# Design review: a nanobody against a CENP-V/GFA domain-containing protein

The starting design is a 113-residue nanobody, modelled against a CENP-V/GFA domain-containing protein from Hyphomicrobiales. All structures and binding effects here are computed, and nothing has been tested at the bench.

Target sequence: MTMKKGKCLCGYIVFEVQANPIYMVNCFCRDCQIVSGSQFYGAYGVTLNSGIKNLSNEPSSYKVISDSGRENTRKFCPKCGSRVWAEIPDLNLASVSGFALEDRSHFKPTINYHIKQAPKWCLIDKKMTSYEEQEVLATDQSD

Starting nanobody: QVQLQESGGGLVQAGGSLRLSCAASGNSISNLIMGWYRQAPGKEREFVAAILLANLTNYADSVKGRFTISRDNAKNTVYLQMNSLKPEDTAVYYCASLGKPYWGQGTQVTVSS

A model of the two together, with the target as the first chain:
């Protein structure tokens, strides 16, 4: 297993991915569109308790707690605003931004989630497995 | 509302296997994140395993490689296959939906040395 470095745009947040990914997905849900400023959030999922290590300054946090009590804490750089990862303790998951990896060749998503919410002008790669509706990995504020 | 009923627990010798079942009723679990949790005497409830859409799964480090979570949507049922059981796996095991955590009574698993 190869350790993989990641950072925010300005370098204030530097971290290391220390586990093989459980998944690599593009999430097209509306919350993921907003937090990424893009048509999807590229999620590189690893175990929370052993798969990620912060090597630098503390990122800022924005926590959402669902009606059911499930936490999703989004981590971002307080200086440049770059989203770097999210923590989902009830699933033991850290959802790392695949585009925050320094060597982006490691982010090779094969699954699209929530393509029903993608803007109609989006081109969806037909070679990828796509799901119209399914659980939101980044938040559960939607019904 | 989803109603969950755990079964399959029991007494087993170390190194043995058990398969837990979580039958759901009321609503479909096909779009839910489903999980198994456990609580040993005197300890807090802890995460064991979760299953997401597309057969994506995650496990606690202590059970990875020994336990397997699966789902049969046609039977509206989640399973936990537990192999190579150890005495430290002794606990009450709970099934829960993570969107709306409905806890059943749990099923006791006791692993003797």
């Amino acid at each position: 297993m190869t350790m993989k470095k990641g950072k925010c745009l300005c370098g204030y947040i530097v971290f290391e991915v220390q586990a093989n990914p459980i998944y690599m997905v593009n999430c097209f849900c509306r919350d993921c569109q907003i937090v990424s400023g893009s048509q999807f959030y590229g999620a590189y999922g690893v175990t929370l308790n052993s798969g990620i290590k912060n090597l630098s300054n503390e990122p800022s946090s924005y926590k959402v707690i669902s009606d059911s009590g499930r936490e999703n804490t989004r981590k971002f750089c307080p200086k440049c605003g770059s989203r770097v990862w999210a923590e989902i303790p009830d699933l033991n998951l850290a959802s790392v931004s695949g585009f925050a990896l320094e060597d982006r060749s490691h982010f090779k998503p094969t699954i699209n989630y929530h393509i029903k919410q993608a803007p109609k002008w989006c081109l969806i790669d037909k070679k990828m497995t796509s799901y119209e509706e399914q659980e939101v990995l980044a938040t559960d504020q939607s019904d | 509302q989803v109603q969950l009923q755990e079964s399959g627990g029991g007494l087993v010798q170390a190194g043995g296997s058990l398969r837990l079942s979580c039958a759901a009723s009321g609503n479909s679990i096909s779009n839910l994140i489903m999980g198994w949790y456990r609580q040993a005497p005197g300890k807090e409830r802890e995460f064991v395993a979760a299953i997401l859409l597309a057969n994506l799964t995650n496990y606690a480090d202590s059970v990875k490689g020994r336990f397997t979570i699966s789902r049969d949507n046609a039977k509206n049922t989640v399973y936990l296959q537990m192999n190579s059981l150890k005495p430290e796996d002794t606990a009450v095991y709970y099934c829960a939906s993570l969107g709306k955590p409905y806890w059943g009574q749990g099923t006791q698993v006791t692993v003797s040395s």

Numbering is sequential along each chain, not by an antibody scheme. The nanobody's CDR2 lies across the target's strands, meeting Ile22, Tyr23, Leu93, Tyr113 and Tyr131. Binder residues Ile33, Phe47 and Leu98 gather around the target's helical Leu91, while CDR3 reaches the target's loop residue Ser68. Each variant is compared with its parent, the best design so far.

## A54H

The binder's Ala54, in CDR2, rests against target Tyr131. With histidine there, the design is far less likely to bind, by the model. No reliable pose emerges, so contacts cannot explain why this parent takes the replacement badly.

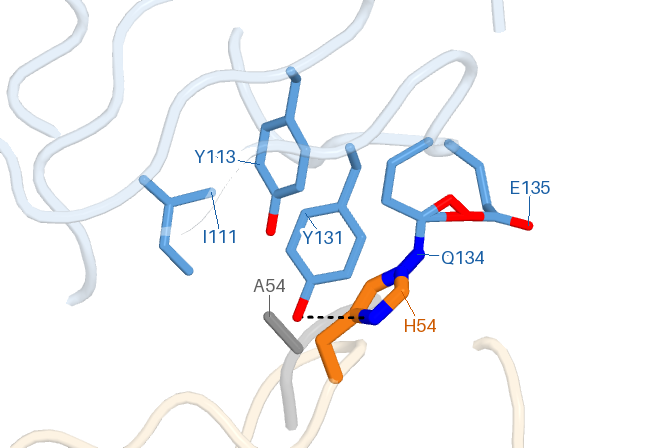
A54H near target Ile111, Tyr113 and Tyr131, with the old side chain gray, the new one orange and target residues blue. Each close-up shows one of several predicted models, with close polar atoms joined by dashes; the text follows the consensus of the predictions, so the two can differ.

## I33L

Ile33, in the binder's CDR1, packs against target Leu91. Its isomer leucine underperforms in silico. The Leu91 contact survives, which suggests that shape matters here as well as hydrophobicity: isoleucine branches closer to the backbone.

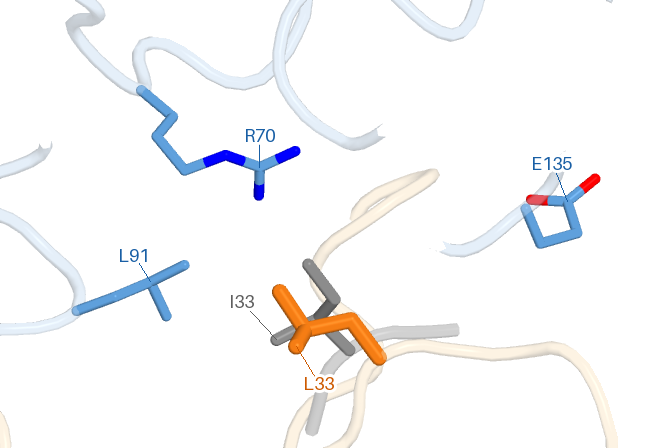
I33L with target Arg70, Leu91 and Glu135.

## N31R/I33A/A54H

In the parent, Asn31 of CDR1 grazes target Glu135, Ile33 meets target Leu91, and Ala54 meets target Tyr131. Replacing all three is predicted to be strongly deleterious. The model finds no convincing placement, and blame cannot be divided, although A54H alone already causes a large loss.

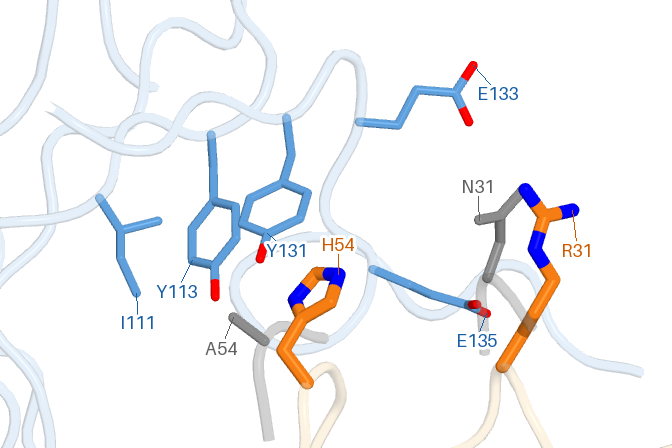
A54H and N31R with target Tyr113, Tyr131 and Glu135.

## N58R

Asn58, in CDR2, nestles against target Ile22 and Leu93 and hydrogen-bonds to the backbone of target Leu91 and Asn92. With arginine, the modelled interaction gets much weaker. The pose becomes uncertain, probably because a long, charged side chain cannot reproduce the short amide's fit and bonds.

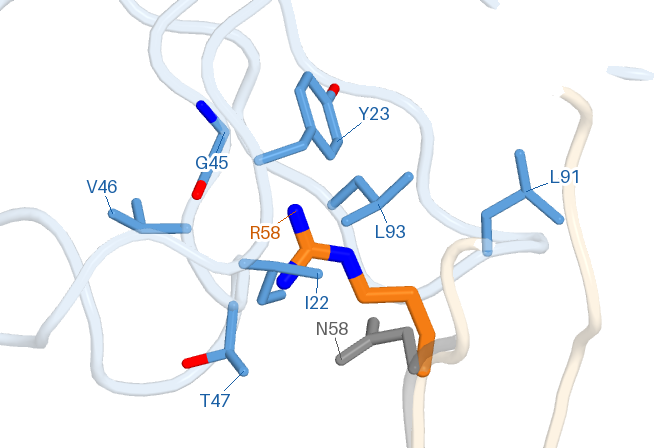
N58R, laid onto the parent's pose, with target Ile22, Leu91 and Leu93.

## L52Q

Leu52, in CDR2, has no consistent target contact in this parent. The predicted effect of glutamine is negative, and no dependable pose remains. No lost contact accounts for this, though leucine may help shape the loop or maintain a nonpolar surface.

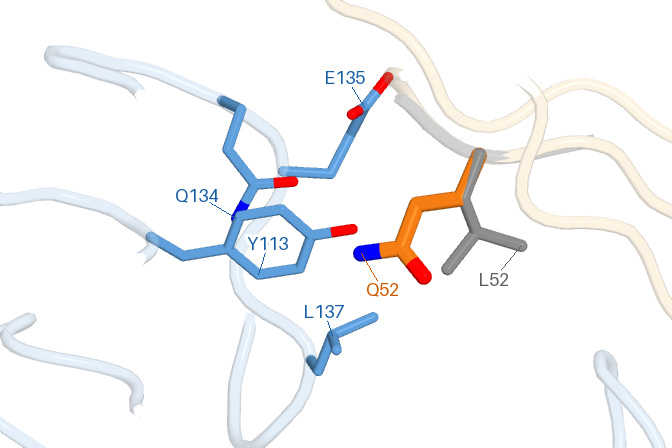
L52Q, laid onto the parent's pose, with target Tyr113, Gln134 and Glu135.

## L98S

Leu98, in CDR3, leans on target Leu91, and its backbone hydrogen-bonds to target Ser68. The serine variant outperforms the parent in silico and replaces it. Ser98 bonds to target Glu135 and, through its backbone, to target Arg70, while the binder's Tyr59 backbone gains a bond to target Asn92. A small hydroxyl side chain seems to suit these charged neighbours better than leucine.

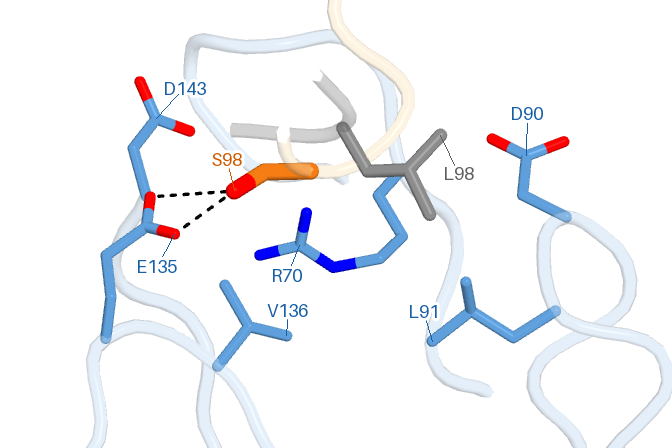
L98S with target Arg70, Leu91 and Glu135.

## L56F

In the L98S parent, Leu56 of CDR2 lies against target Tyr23 and Ile111. Phenylalanine is predicted to be beneficial and is carried forward. The ring keeps both contacts and adds target Ile22, likely covering this hydrophobic patch more fully. The gain comes despite loss of the bond from binder Ser98 to target Glu135.

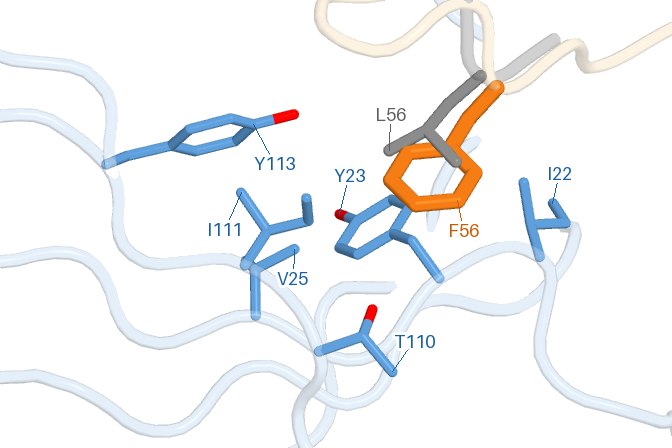
L56F with target Ile22, Tyr23 and Ile111.

## N31R

The parent now carries L56F/L98S, and its Asn31 only brushes target Gln134, Glu135 and Val136. Arginine is predicted to be neutral, so the parent stays. Arg31 packs on target Glu135, and the binder's Asp61 bonds to target Ser50. These additions apparently amount to little, even with opposite charges side by side.

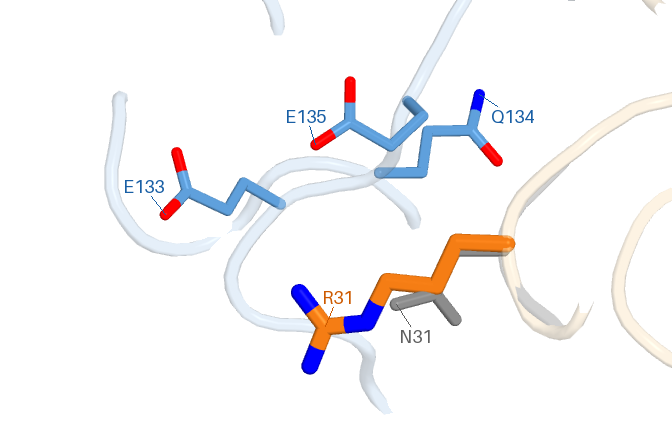
N31R with target Glu133, Gln134 and Glu135.

## I33A

Here the binder's Ile33 touches both Leu91 and Val136 of the target. Cutting it back to alanine makes the design much less likely to bind, by the model. No clear pose survives, presumably because a methyl group cannot fill the space between these hydrophobic residues.

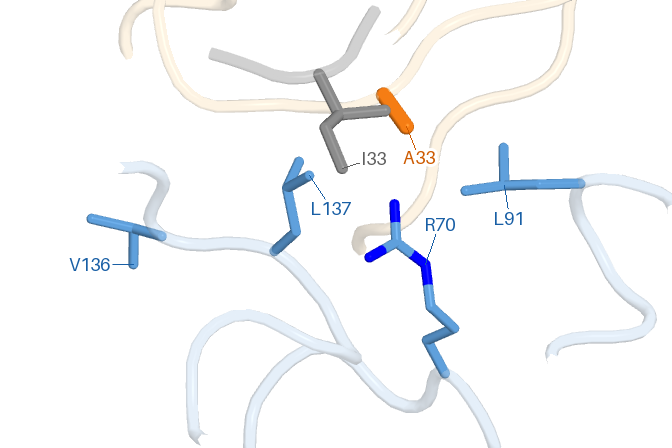
I33A with target Arg70, Leu91 and Val136.

## K100L

Lys100, in CDR3, makes only glancing contact with target Ser68. Leucine leaves the modelled interaction essentially unchanged and is not adopted. Its contact is equally faint, suggesting that this side chain contributes little in this parent.

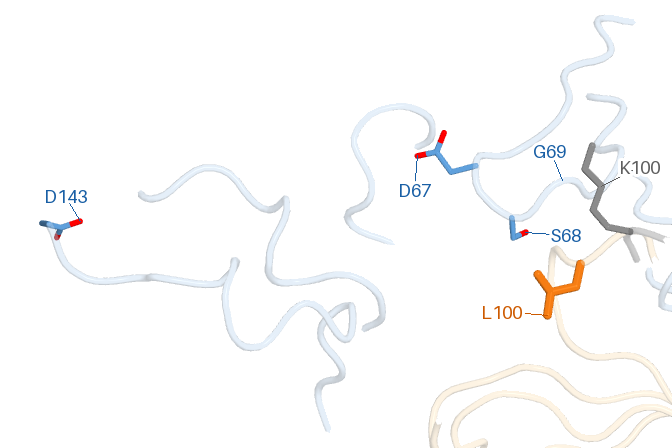
K100L with target Asp67, Ser68 and Gly69.

## L52Y

In the current parent, Leu52 packs against target Tyr23 and Leu93. The predicted effect of tyrosine is strongly negative. The model cannot settle on a pose, perhaps because the ring crowds the site. Together with the glutamine result, this points to a need for a medium-sized, nonpolar side chain.

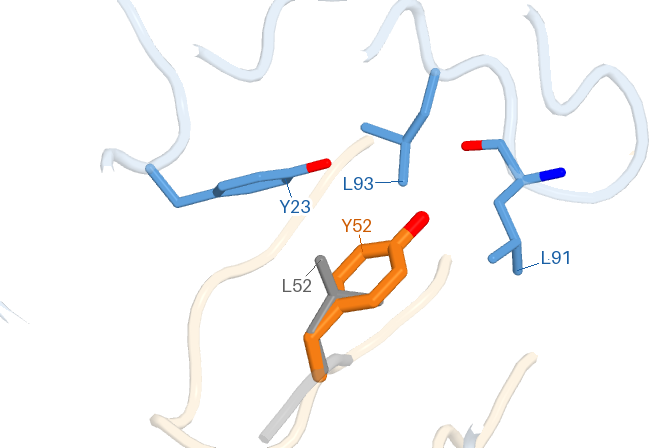
L52Y, laid onto the parent's pose, with target Tyr23, Leu91 and Leu93.

## I33L/L52R/T57A

The binder's Ile33 meets target Leu91 and Val136, its Leu52 meets target Tyr23 and Leu93, and its Thr57 skims target Ile22. The triple replacement underperforms badly in silico and yields no trustworthy pose. Changing two hydrophobic contacts, one to a charged residue, is a plausible cause, but the individual effects are unresolved.

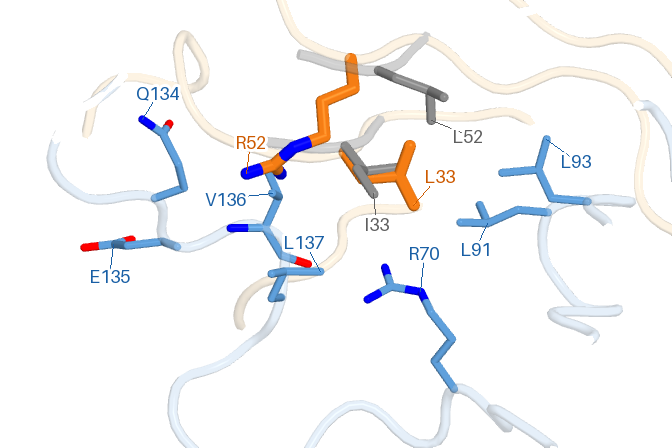
I33L and L52R, laid onto the parent's pose, with target Leu91, Leu93 and Val136.

## Y59H

Tyr59, in CDR2, hydrogen-bonds through its backbone to target Asn92. With histidine, the design is about as likely to bind, by the model, and tyrosine stays. His59 retains only a marginal contact with that residue, so neither the bond nor the tyrosine ring appears essential.

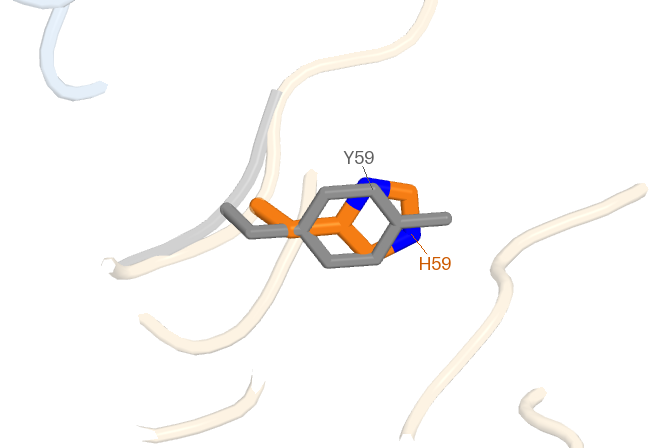
Y59H, with no target residue close enough to draw.

## N31R/L32V/A54H

The parent's Asn31 lightly touches target Gln134 through Val136, its Leu32 packs on target Val136, and its Ala54 rests on target Tyr131. With all three replaced, the modelled interaction gets stronger, and this variant becomes the parent.

Arg31 hydrogen-bonds to the backbone of target Gln134, packs on target Val136 and pairs with it backbone to backbone. Binder Val32 and Val2 meet target Ala138, and Ile33 adds packing and a backbone bond to target Glu135. His54 contacts target Ile111, Tyr113 and Tyr131, bonding to Tyr113 as the binder's Leu53 backbone loses its bond there.

A closer fit between CDR1 and the target's C-terminal loop may explain the gain, but no single replacement earns the credit. N31R alone is neutral, L32V is never isolated, and A54H is deleterious in the starting design, so context evidently matters.

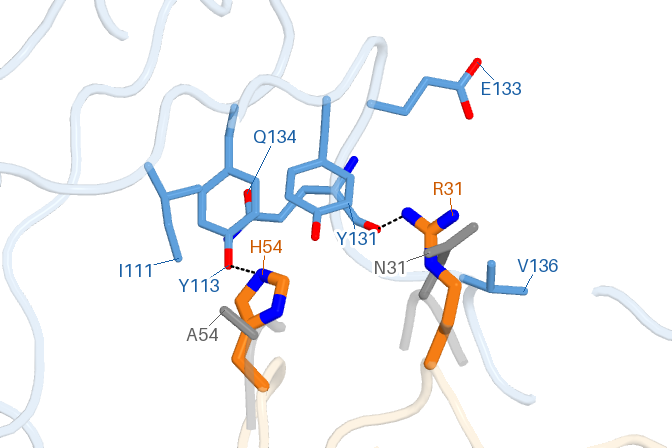
A54H and N31R with target Tyr113, Tyr131, Gln134 and Val136.

## I33R/L52V/Y102W

The binder's Ile33 now engages target Leu91 and Glu135, Leu52 still sits on target Tyr23 and Leu93, and Tyr102 in CDR3 has no regular partner. This combination is predicted to be highly deleterious, with no credible pose. A charge at position 33 and a shorter side chain at 52 could both spoil packing, though no replacement is tested separately.

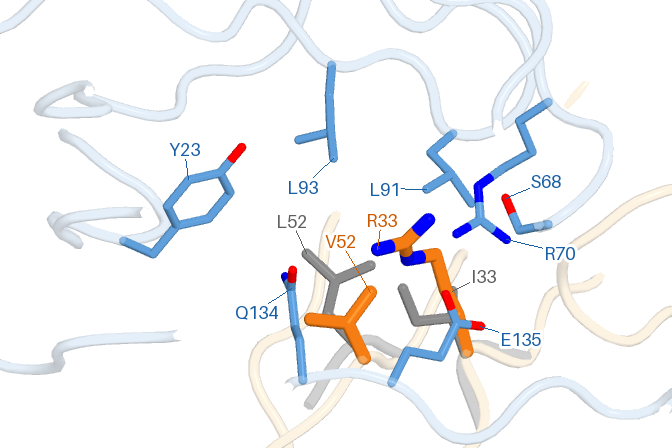
I33R and L52V, laid onto the parent's pose, with target Tyr23, Leu91 and Leu93.

## L53P

Leu53, in CDR2, lies against target Tyr113, Gln134 and Glu135. Proline weakens the modelled interaction and keeps only the Gln134 contact. Binder Ile33 and Leu52 pick up target Leu137, but Arg31 loses its hold on target Val136, and Val2 leaves target Ala138. The short, rigid ring probably offers less support to this target loop.

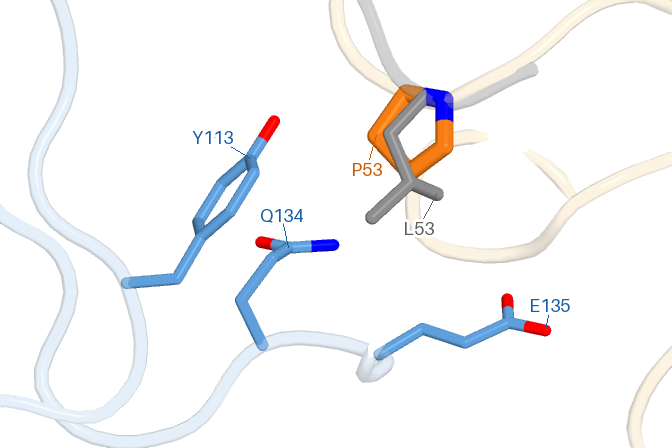
L53P with target Tyr113, Gln134 and Glu135.

## R31E

The binder's Arg31 bonds to the backbone of target Gln134 and Val136 and packs on the latter. Glutamate makes the design far less likely to bind, by the model. The pose shifts, leaving Glu31 just grazing target Gln134, while binder Ile33 loses target Glu135 and Val2 loses target Ala138. Glutamate cannot donate arginine's side-chain hydrogen bond, and repulsion from target Glu133 and Glu135 may add to the loss.

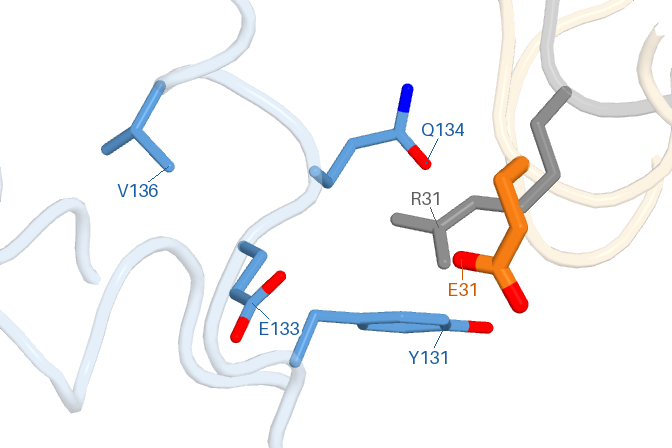
R31E with target Glu133, Gln134 and Val136.

## The resulting design

The best design carries N31R/L32V/A54H/L56F/L98S. It far outperforms the starting nanobody in silico, and its interface is predicted with confidence.

Final nanobody: QVQLQESGGGLVQAGGSLRLSCAASGNSISRVIMGWYRQAPGKEREFVAAILLHNFTNYADSVKGRFTISRDNAKNTVYLQMNSLKPEDTAVYYCASSGKPYWGQGTQVTVSS

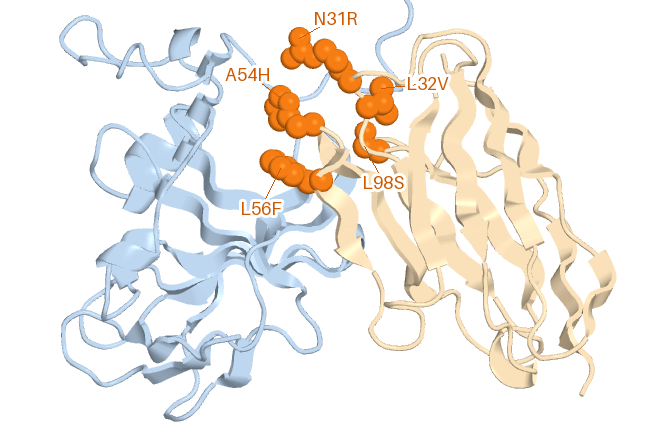
The final complex, with the target pale blue, the binder pale orange and the replaced side chains as orange spheres.

## What this target wants from a binder

The predictions favor closely fitted nonpolar side chains at the centre: binder Ile33 against target Leu91, Leu52 against target Tyr23 and Leu93, and aromatic Phe56 over target Tyr23 and Ile111. Beside them, the short amide of binder Asn58 bonds to target Thr47 and to the backbone of target Leu91 and Asn92.

Along the target's acidic C-terminal loop, the model prefers Leu53 and a small, polar Ser98, which again bonds to target Glu135 in the final design. Binder Arg31 and Val32 follow this loop while His54 meets target Tyr113 and Tyr131, and these three are supported only as a set. Binder positions 59 and 100 each tolerate the one replacement tried.

The predictions argue against shrinking or reshaping Ile33, and against glutamine or tyrosine at binder position 52, proline at 53, arginine at 58 and a negative charge at 31.